Scientist: The target is a dynein light chain from Paragonimus: MQDNSSHELNSETAFIELNEMPVGMQADAVRFTVDAMNKNHDEGIVAAYVKRVFDRTYEPSWHCVVGRNFGSCVGHEGRSFTYFYLRENAVLLFKCG

The starting design is an antibody Fv: VH: QVQLVQSGAEVKKPGSSVKVSCKASGGTYPGEQDSWVRQAPGQGLEWMGWIIPVWDSTNYAQKFQGRVIITADESSNTAYMELNSLKSEDTAVYYCAKRYIETLDLSTGKTLPEREIWGQGTMVTVSS VL: DIVLTQTPLSLPVSLGDQASISCRSSQSVQGPFGISVLHWYLQKPGQSPKLLIYKTSNRASGVPDRFSGSGSGTDFTLKISRVEAEDLGVYFCSQSPIMGPITFGAGTKLELK

The predicted pose of the binder on its target:
């Protein structure tokens, strides 16, 4: 019997702040982030994983920031931006370059 | 449709505590944020705090930090707000408000739009 | 905390008038992505508040198209193109980020002349 007392480790619910990507691409962003978070707690490792998988899947150059509290101001290509909360972390993912 | 029903009016003495309940009926959705807002007679709205039950994450207004406890019981679909060390200035109508934040939930495959529902309010009177 | 200042505090109107209510924040509520978490509520006498407009300009479900919101940065406006009797009450602006504290303006009472 598995003790599931940590909501953060099992939640797959992303709270959408802003999304400017196709729904399937956003689902990939959330899925890859969940996959990374299940393997490692370090925000930088999660961000690197998501960026790397997105570069491979959707062509370079993607940029990803993961953290609990950060300011940001970025330019991005059309239909290539998402910003959501997952397990109390903010996740910013966008294409530029 | 979800409706929010709050517990009944209460009369309290200074120094005591009150616990107001807020029961959701109808459907439930994963992207809930439960806020508590009060309104003193003839006054505006004052946010007290919120809980995001899926993360068990709370945020309290600075004014109420240390006096307010917000909890949720998922098994009964009920949120609670407890306010301690009551003063006469705490006399107010206390509202619960459920904000359904826009979400993408991989486990259900749903994207849910943002919406917000308020309870009917609970009058709490603090008098000597 | 962000302070929201509403003007006017009382707005007398005749039915059919256009009404305009202002909300000014002490700091920008617009994120670097152009999203402002500025919302508008109506509280009718004896009722709970109801969401009218979210994220500056989006009408909540069931809200008539005579209501519109606009603004950016620190300056926001709610307009009612033709006031009806059901629109009377107190209007509140609110800044309501997903993960941060929520604040309300003091309210604007829309009332008949």
């Amino acid at each position: 019997m598995q003790d599931n007392s940590s909501h953060e480790l099992n939640s797959e619910t992303a709270f959408i702040e802003l999304n400017e990507m196709p729904v399937g691409m956003q689902a990939d962003a959330v899925r890859f982030t969940v996959d990374a978070m299940n393997k490692n707690h370090d925000e930088g490792i999660v961000a690197a994983y998501v960026k790397r998988v997105f570069d491979r899947t959707y062509e370079p150059s993607w940029h990803c920031v993961v953290g609990r509290n950060f300011g940001s101001c970025v330019g991005h290509e059309g239909r290539s931006f998402t910003y959501f909360y997952l397990r109390e972390n903010a996740v910013l993912l966008f294409k530029c370059g | 449709q979800v409706q929010l029903v709050q517990s009944g009016a209460e009369v309290k003495k200074p120094g005591s505590s009150v616990k107001v309940s807020c029961k959701a009926s109808g459907g439930t959705y994963p992207g809930e944020q439960d806020s508590w807002v009060r309104q003193a007679p003839g006054q505006g709205l004052e946010w007290m705090g919120w809980i995001i039950p899926v993360w068990d994450s709370t945020n309290y207004a600075q004014k109420f930090q240390g006096r307010v406890i917000i909890t949720a019981d998922e098994s009964s679909n009920t949120a609670y707000m407890e306010l301690n060390s009551l003063k006469s200035e705490d006399t107010a109508v206390y509202y619960c408000a459920k904000r359904y934040i826009e979400t993408l939930d991989l486990s259900t495959g749903k994207t849910l739009p943002e919406r917000e529902i308020w309870g009917q309010g609970t009058m709490v009177t603090v008098s000597s | 905390d962000i302070v929201l200042t509403q003007t006017p505090l009382s707005l007398p109107v005749s039915l059919g008038d256009q009404a305009s209510i202002s909300c000014r924040s002490s700091q920008s509520v617009q994120g670097p992505f152009g999203i402002s978490v500025l919302h508008w509520y109506l509280q009718k006498p004896g009722q709970s508040p109801k969401l009218l407009i979210y994220k500056t300009s989006n009408r909540a479900s069931g809200v008539p198209d005579r209501f519109s919101g606009s603004g950016s940065g620190t300056d926001f406006t709610l307009k009612i193109s033709r006031v009806e009797a059901e629109d009377l009450g107190v209007y509140f602006c609110s800044q309501s980020p997903i993960m941060g504290p929520i604040t309300f303006g003091a309210g604007t009472k829309l009332e008949l002349k």

How does it sit?

Colleague: Every structure and binding verdict here is computed, not measured. Numbering runs sequentially along each chain, and heavy-chain and light-chain always mean the antibody. CDR-H3 lies along the target's Thr13 to Ile16 strand, with backbone hydrogen bonds from heavy-chain Glu102 to Ile16 and Leu104 to Ala14. Heavy-chain Leu104 and Leu106 also reach a target helix, while Trp55 covers target Phe15 and Tyr85. Light-chain Phe33 rests on a hydrophobic target patch around Phe81.

Scientist: With heavy-chain L104Y and L112Y and light-chain F33A, is predicted binding stronger or weaker?

Colleague: Much stronger, so this design becomes the parent. Heavy-chain Tyr104 keeps the backbone bond and touches target Ala27 and Val30, while Tyr112 newly reaches His7. Light-chain Ala33 covers less of the patch but forms a backbone bond to target His76. The pose shifts, and light-chain Lys55 gains a bond to target Ile16. No single replacement can take the credit.

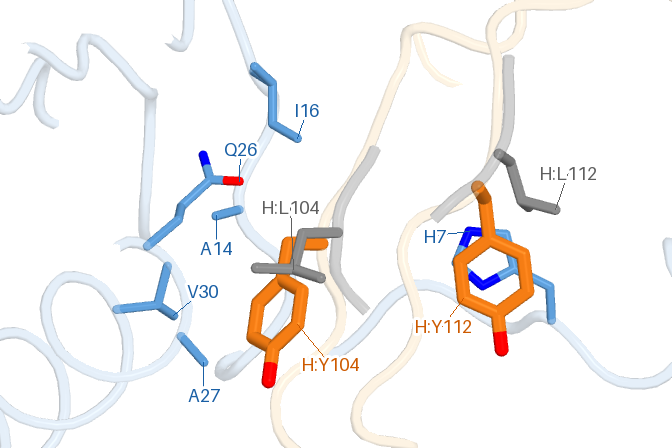
Heavy-chain L104Y and L112Y near target His7, Ala27 and Val30, with old side chains gray, new ones orange and target residues blue. Here and below, any dashes link polar atoms that lie close in one sampled model; the text goes by what most predictions agree on, which may be fewer bonds.

Scientist: Do heavy-chain Y104Q, D105Q and Y112F make it a weaker predicted binder?

Colleague: Yes, far weaker. Gln104 bonds to the backbone of target Ala27 but leaves Val30. Gln105 touches target Thr13 in place of Asp105's hydrogen bond to Asn10, and Phe112 loses His7. Any of these losses could contribute.

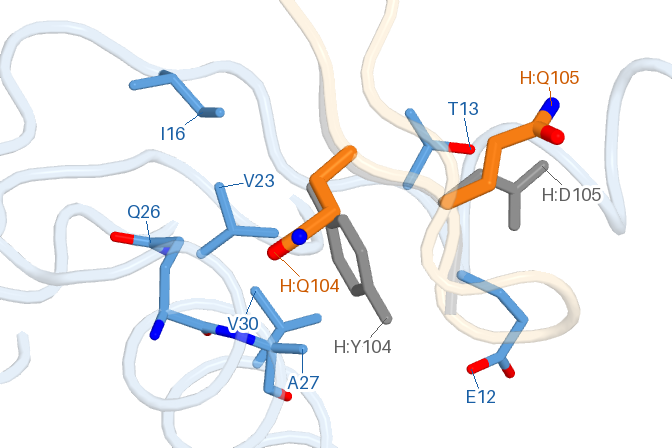
Heavy-chain Y104Q and D105Q near target Thr13, Ala27 and Val30.

Scientist: Take heavy-chain L106F with light-chain G31M and I98H. Would that bind less well than the parent?

Colleague: Yes, far less well by prediction, with no reliable placement on the target. In the parent, heavy-chain Leu106 bonds to target Glu12 through the backbone and touches Arg31 and Val34. Light-chain Ile98 contacts target Phe15, Glu17 and Tyr85, while Gly31 has no steady partner. Either ring might fit poorly where an aliphatic side chain sits.

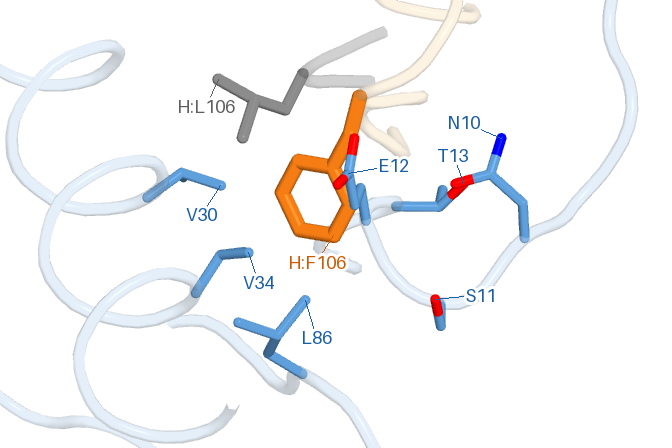
Heavy-chain L106F, laid onto the parent's pose, near target Glu12, Val30 and Val34.

Scientist: True or false: heavy-chain E32F changes binding very little.

Colleague: False; predicted binding deteriorates. Glu32 in CDR-H1 touches target Leu9 and Phe15, but the ring keeps only Phe15. Light-chain Lys55 and Ile98 also lose bonds to the target strand, suggesting that the disturbance spreads.

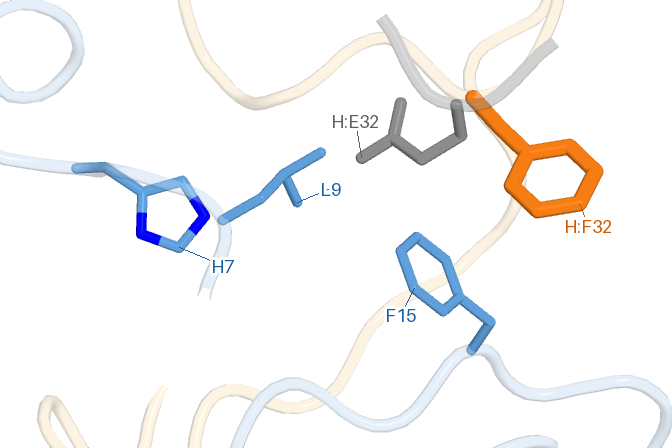
Heavy-chain E32F near target Leu9 and Phe15.

Scientist: How would you describe the impact of heavy-chain G31F, I101M and Y112A?

Colleague: Negative, going by the prediction. Gly31 only grazes target Leu9, and Phe31 reaches Phe15. But Met101 loses isoleucine's contact with that same ring, Ala112 loses target His7, and light-chain Lys55 releases Ile16. The new contact apparently doesn't cover the losses.

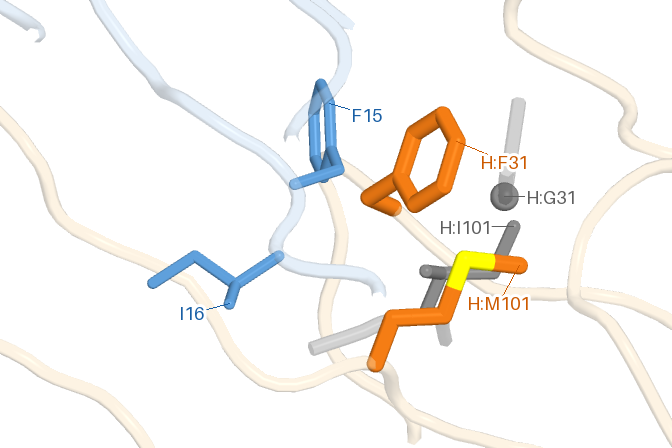
Heavy-chain I101M and G31F near target Phe15 and Ile16.

Scientist: Is it fair to say that heavy-chain T103F outperforms the parent?

Colleague: No, it is predicted to underperform badly, and its position on the target becomes uncertain. Thr103 lies against target Thr13, Ala14 and Phe15, between two backbone-bonded residues. A phenyl ring is probably too large to let the strands pair.

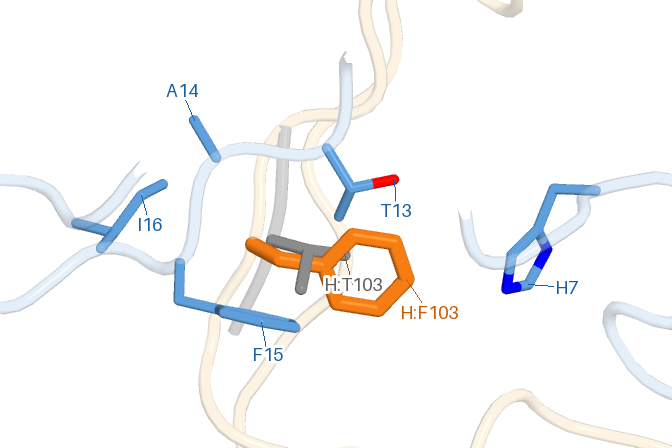
Heavy-chain T103F beside target Thr13, Ala14 and Phe15.

Scientist: Are heavy-chain E32L and Y104L with light-chain S36Q stronger or weaker than the parent?

Colleague: Much weaker, as modelled. Heavy-chain Leu32 loses target Leu9, as phenylalanine does. Leu104 keeps tyrosine's partners and adds Gln26, but neighboring Leu106 gains Val30 while losing Val34 and its backbone bond to Glu12. Light-chain position 36 has no steady contact either way. Tyrosine may seat the loop better, though it isn't isolated here.

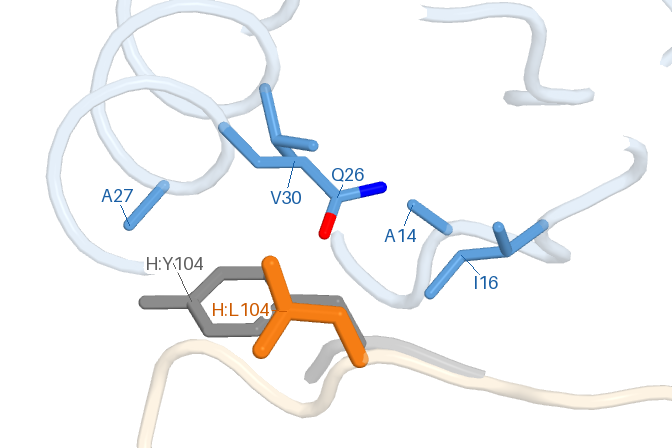
Heavy-chain Y104L near target Gln26, Ala27 and Val30.

Scientist: Do heavy-chain W55L, Y104R and L106F weaken binding?

Colleague: Yes, greatly in the prediction, and no dependable pose emerges. Leucine offers less surface than Trp55 spreads over target Phe15, Tyr85 and Glu88. Arginine would bring charge to the nonpolar Ala27 and Val30, and phenylalanine adds bulk near Val34. I can't separate their effects.

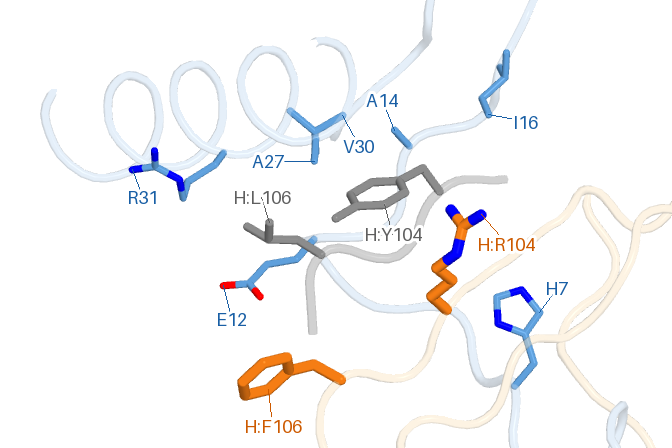
Heavy-chain Y104R and L106F, laid onto the parent's pose, near target Glu12, Ala27, Val30 and Arg31.

Scientist: Would heavy-chain T103I and D105R with light-chain G31N bind less well?

Colleague: Yes, much less well, according to the model. Heavy-chain Arg105 keeps a bond to target Asn10 and adds Thr13, while light-chain Asn31 bonds to Glu17. But heavy-chain Ile103 loses target Ala14, the pose shifts, and light-chain Lys55 and Ile98 lose their strand bonds. New hydrogen bonds may not pay for displacing existing ones.

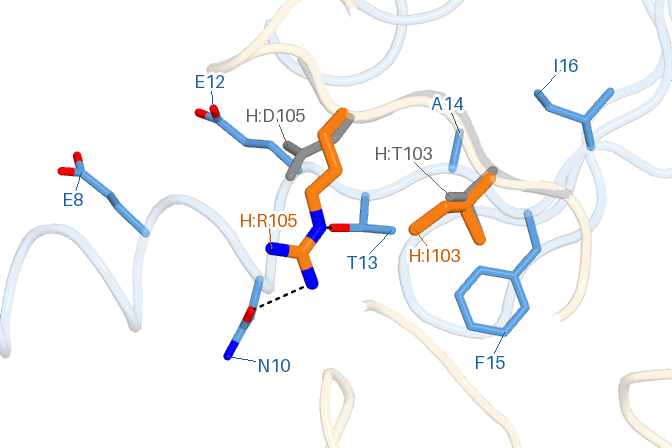
Heavy-chain T103I and D105R near target Asn10, Thr13, Ala14 and Phe15.

Scientist: True or false: heavy-chain T111R makes little difference.

Colleague: False; predicted binding improves greatly, and this becomes the parent. Thr111 in CDR-H3 only brushes target Ile16. Arginine reaches the helix, lying against Val23 and hydrogen-bonding to its backbone and to Gln26. Its length and hydrogen-bond donors probably give the loop another anchor. Heavy-chain Val54 also gains contact with target Asn10.

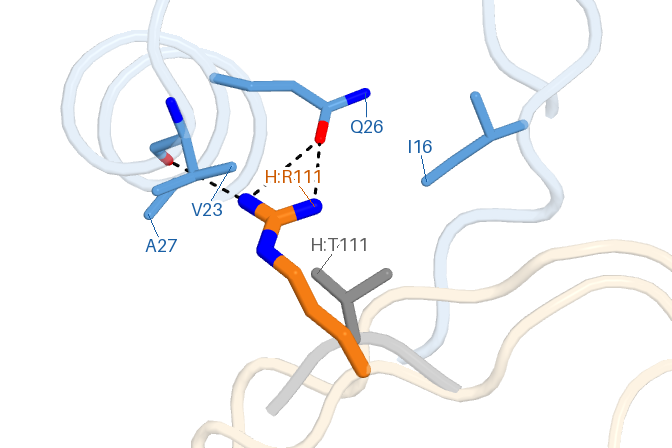
Heavy-chain T111R near target Ile16, Val23 and Gln26.

Scientist: What is the impact of heavy-chain Y104V?

Colleague: Strongly negative, the prediction says. Valine touches target Ile16 but loses Ala27, Val30 and the backbone bond to Ala14. Heavy-chain Leu106 trades target Arg31 for Val30. Valine seems too short to bridge strand and helix.

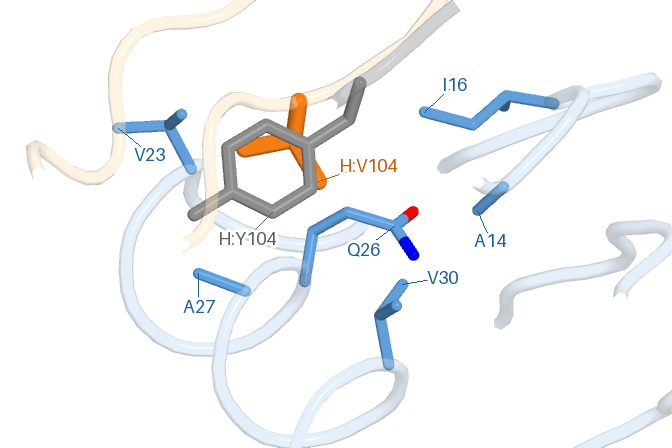
Heavy-chain Y104V near target Ala14, Ile16, Ala27 and Val30.

Scientist: Does light-chain I102T outperform the parent?

Colleague: No, predicted performance is on par, so the parent stays. Neither side chain at this CDR-L3 position steadily touches the target. Light-chain Ala33 loses target Phe81 at no evident cost.

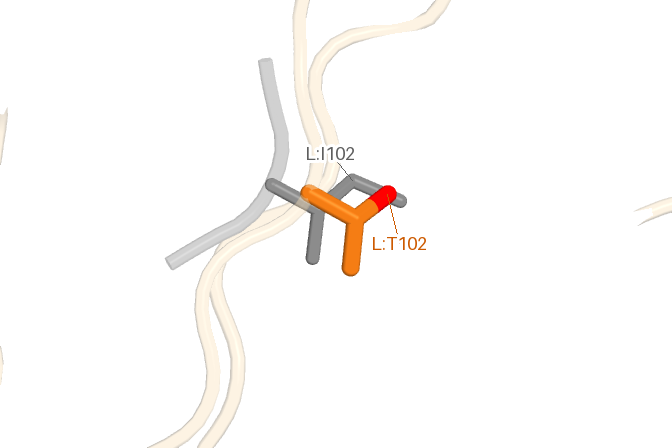
Light-chain I102T, with no target residue close enough to draw.

Scientist: Is a design with heavy-chain V54A, I101V and T103S stronger or weaker?

Colleague: Neither; it is predicted to match the parent and isn't carried forward. Ala54 still touches target Asn10, and Val101 still touches Phe15. Ser103 only skims the strand that threonine rests on, while heavy-chain Glu74 gains a bond to target Ser6. Smaller side chains seem tolerated here, at least together.

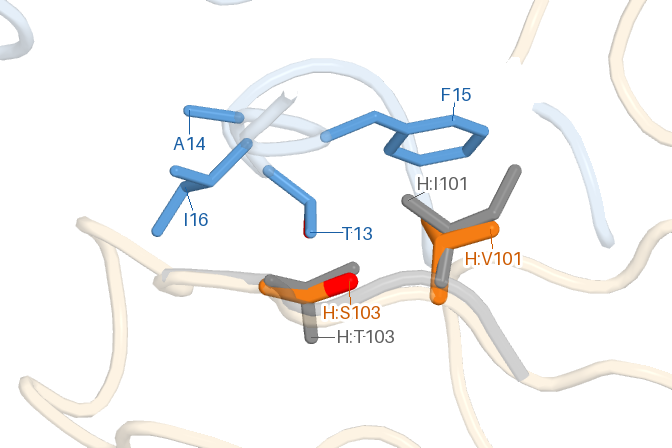
Heavy-chain T103S and I101V along target Thr13 to Ile16.

Scientist: Does heavy-chain S107E make it a weaker binder?

Colleague: No, predicted binding is essentially unchanged, and the parent stays. Serine hardly reaches target Leu9 and Glu12. Glutamate puts a like charge near Glu12, but may have room to turn toward solvent. Light-chain Pro32 also picks up target Ser72.

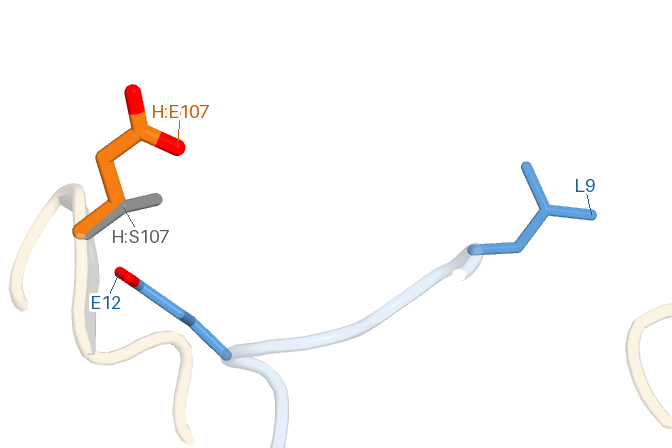
Heavy-chain S107E near target Leu9 and Glu12.

Scientist: Would heavy-chain E102D bind less well than the parent?

Colleague: Yes, it is expected to bind far less well. Aspartate keeps both the contact and the backbone bond with target Ile16, yet heavy-chain Arg111 loses all its contacts with Val23 and Gln26. Perhaps the longer glutamate holds that arginine in position.

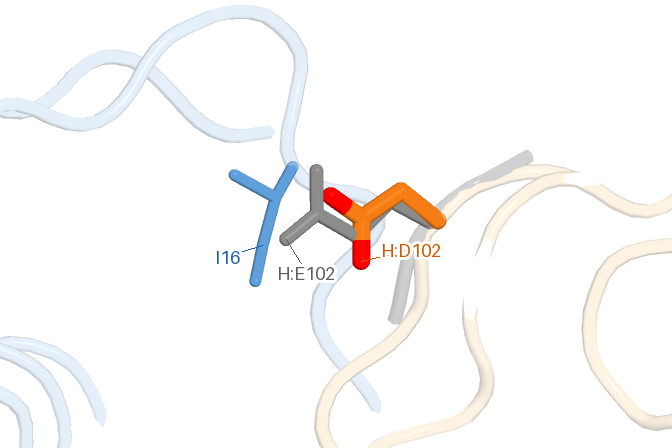
Heavy-chain E102D beside target Ile16.

Scientist: True or false: light-chain K55V barely changes binding.

Colleague: False; computed binding deteriorates. Lys55 in CDR-L2 hydrogen-bonds to the target backbone at Ile16 and Glu17. Valine has neither the reach nor a side-chain donor, and makes no steady contact.

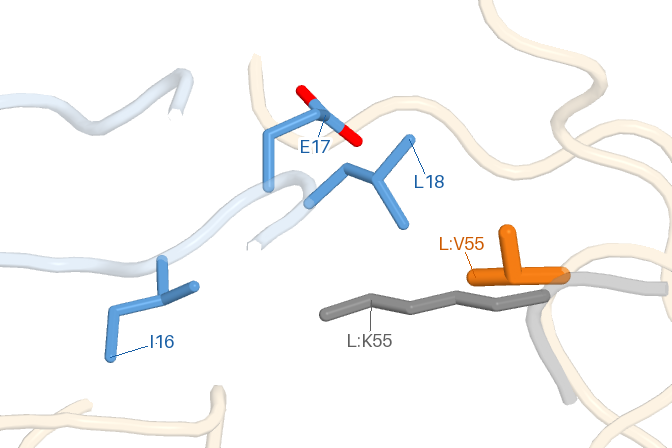
Light-chain K55V near target Ile16, Glu17 and Leu18.

Scientist: And the impact of light-chain P32K?

Colleague: Negligible, most likely, in the model. Lysine gives up proline's contact with target Tyr83, and light-chain Ala33 loses Phe81. That suggests this edge of CDR-L1 contributes little.

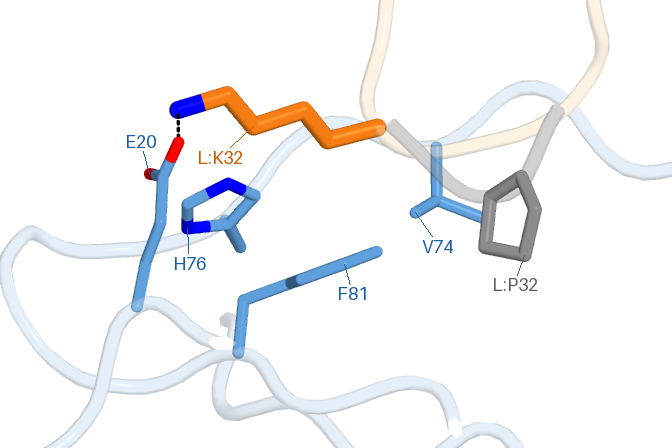
Light-chain P32K, with the old binder laid onto the new pose, near target Val74, His76 and Phe81.

Scientist: Which design comes out best?

Colleague: The one carrying heavy-chain L104Y, T111R and L112Y with light-chain F33A. It has a confidently modelled interface and is predicted to bind far better than the start: VH: QVQLVQSGAEVKKPGSSVKVSCKASGGTYPGEQDSWVRQAPGQGLEWMGWIIPVWDSTNYAQKFQGRVIITADESSNTAYMELNSLKSEDTAVYYCAKRYIETYDLSTGKRYPEREIWGQGTMVTVSS VL: DIVLTQTPLSLPVSLGDQASISCRSSQSVQGPAGISVLHWYLQKPGQSPKLLIYKTSNRASGVPDRFSGSGSGTDFTLKISRVEAEDLGVYFCSQSPIMGPITFGAGTKLELK

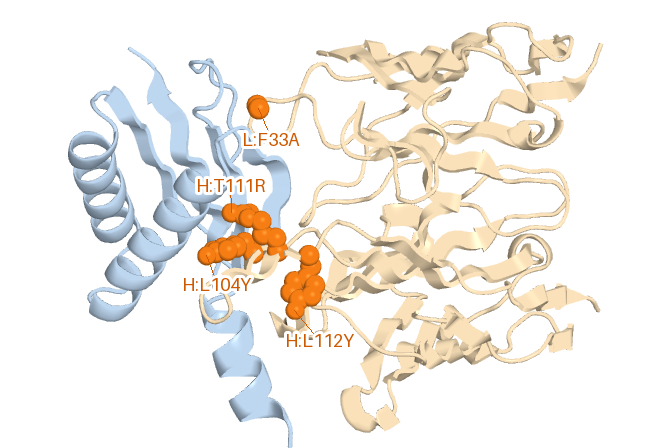
The final complex, with the target pale blue, the binder pale orange and side chains that differ from the start as orange spheres.

Scientist: So what does this target want from a binder?

Colleague: The predictions favor a CDR-H3 that pairs backbone to backbone with target Glu12, Ala14 and Ile16 while gripping the adjacent helix. On the heavy chain, that means a large side chain such as Tyr104 against target Ala27 and Val30, a long donor such as Arg111 for Val23 and Gln26, the full length of Glu102, and a small residue at 103. Heavy-chain Trp55 and Leu106 and light-chain Ile98 look worth keeping, though they are only replaced in combinations. Light-chain Lys55 supplies a useful long donor to the target strand.

The predictions disfavor bulk at heavy-chain 103, shortening 102 or 104, and hydrophobic replacements for heavy-chain Glu32 or light-chain Lys55. Heavy-chain 107 and light-chain 32 and 102 tolerate the replacements tried. Above all, avoid buying a new contact at the expense of the bonds along the strand.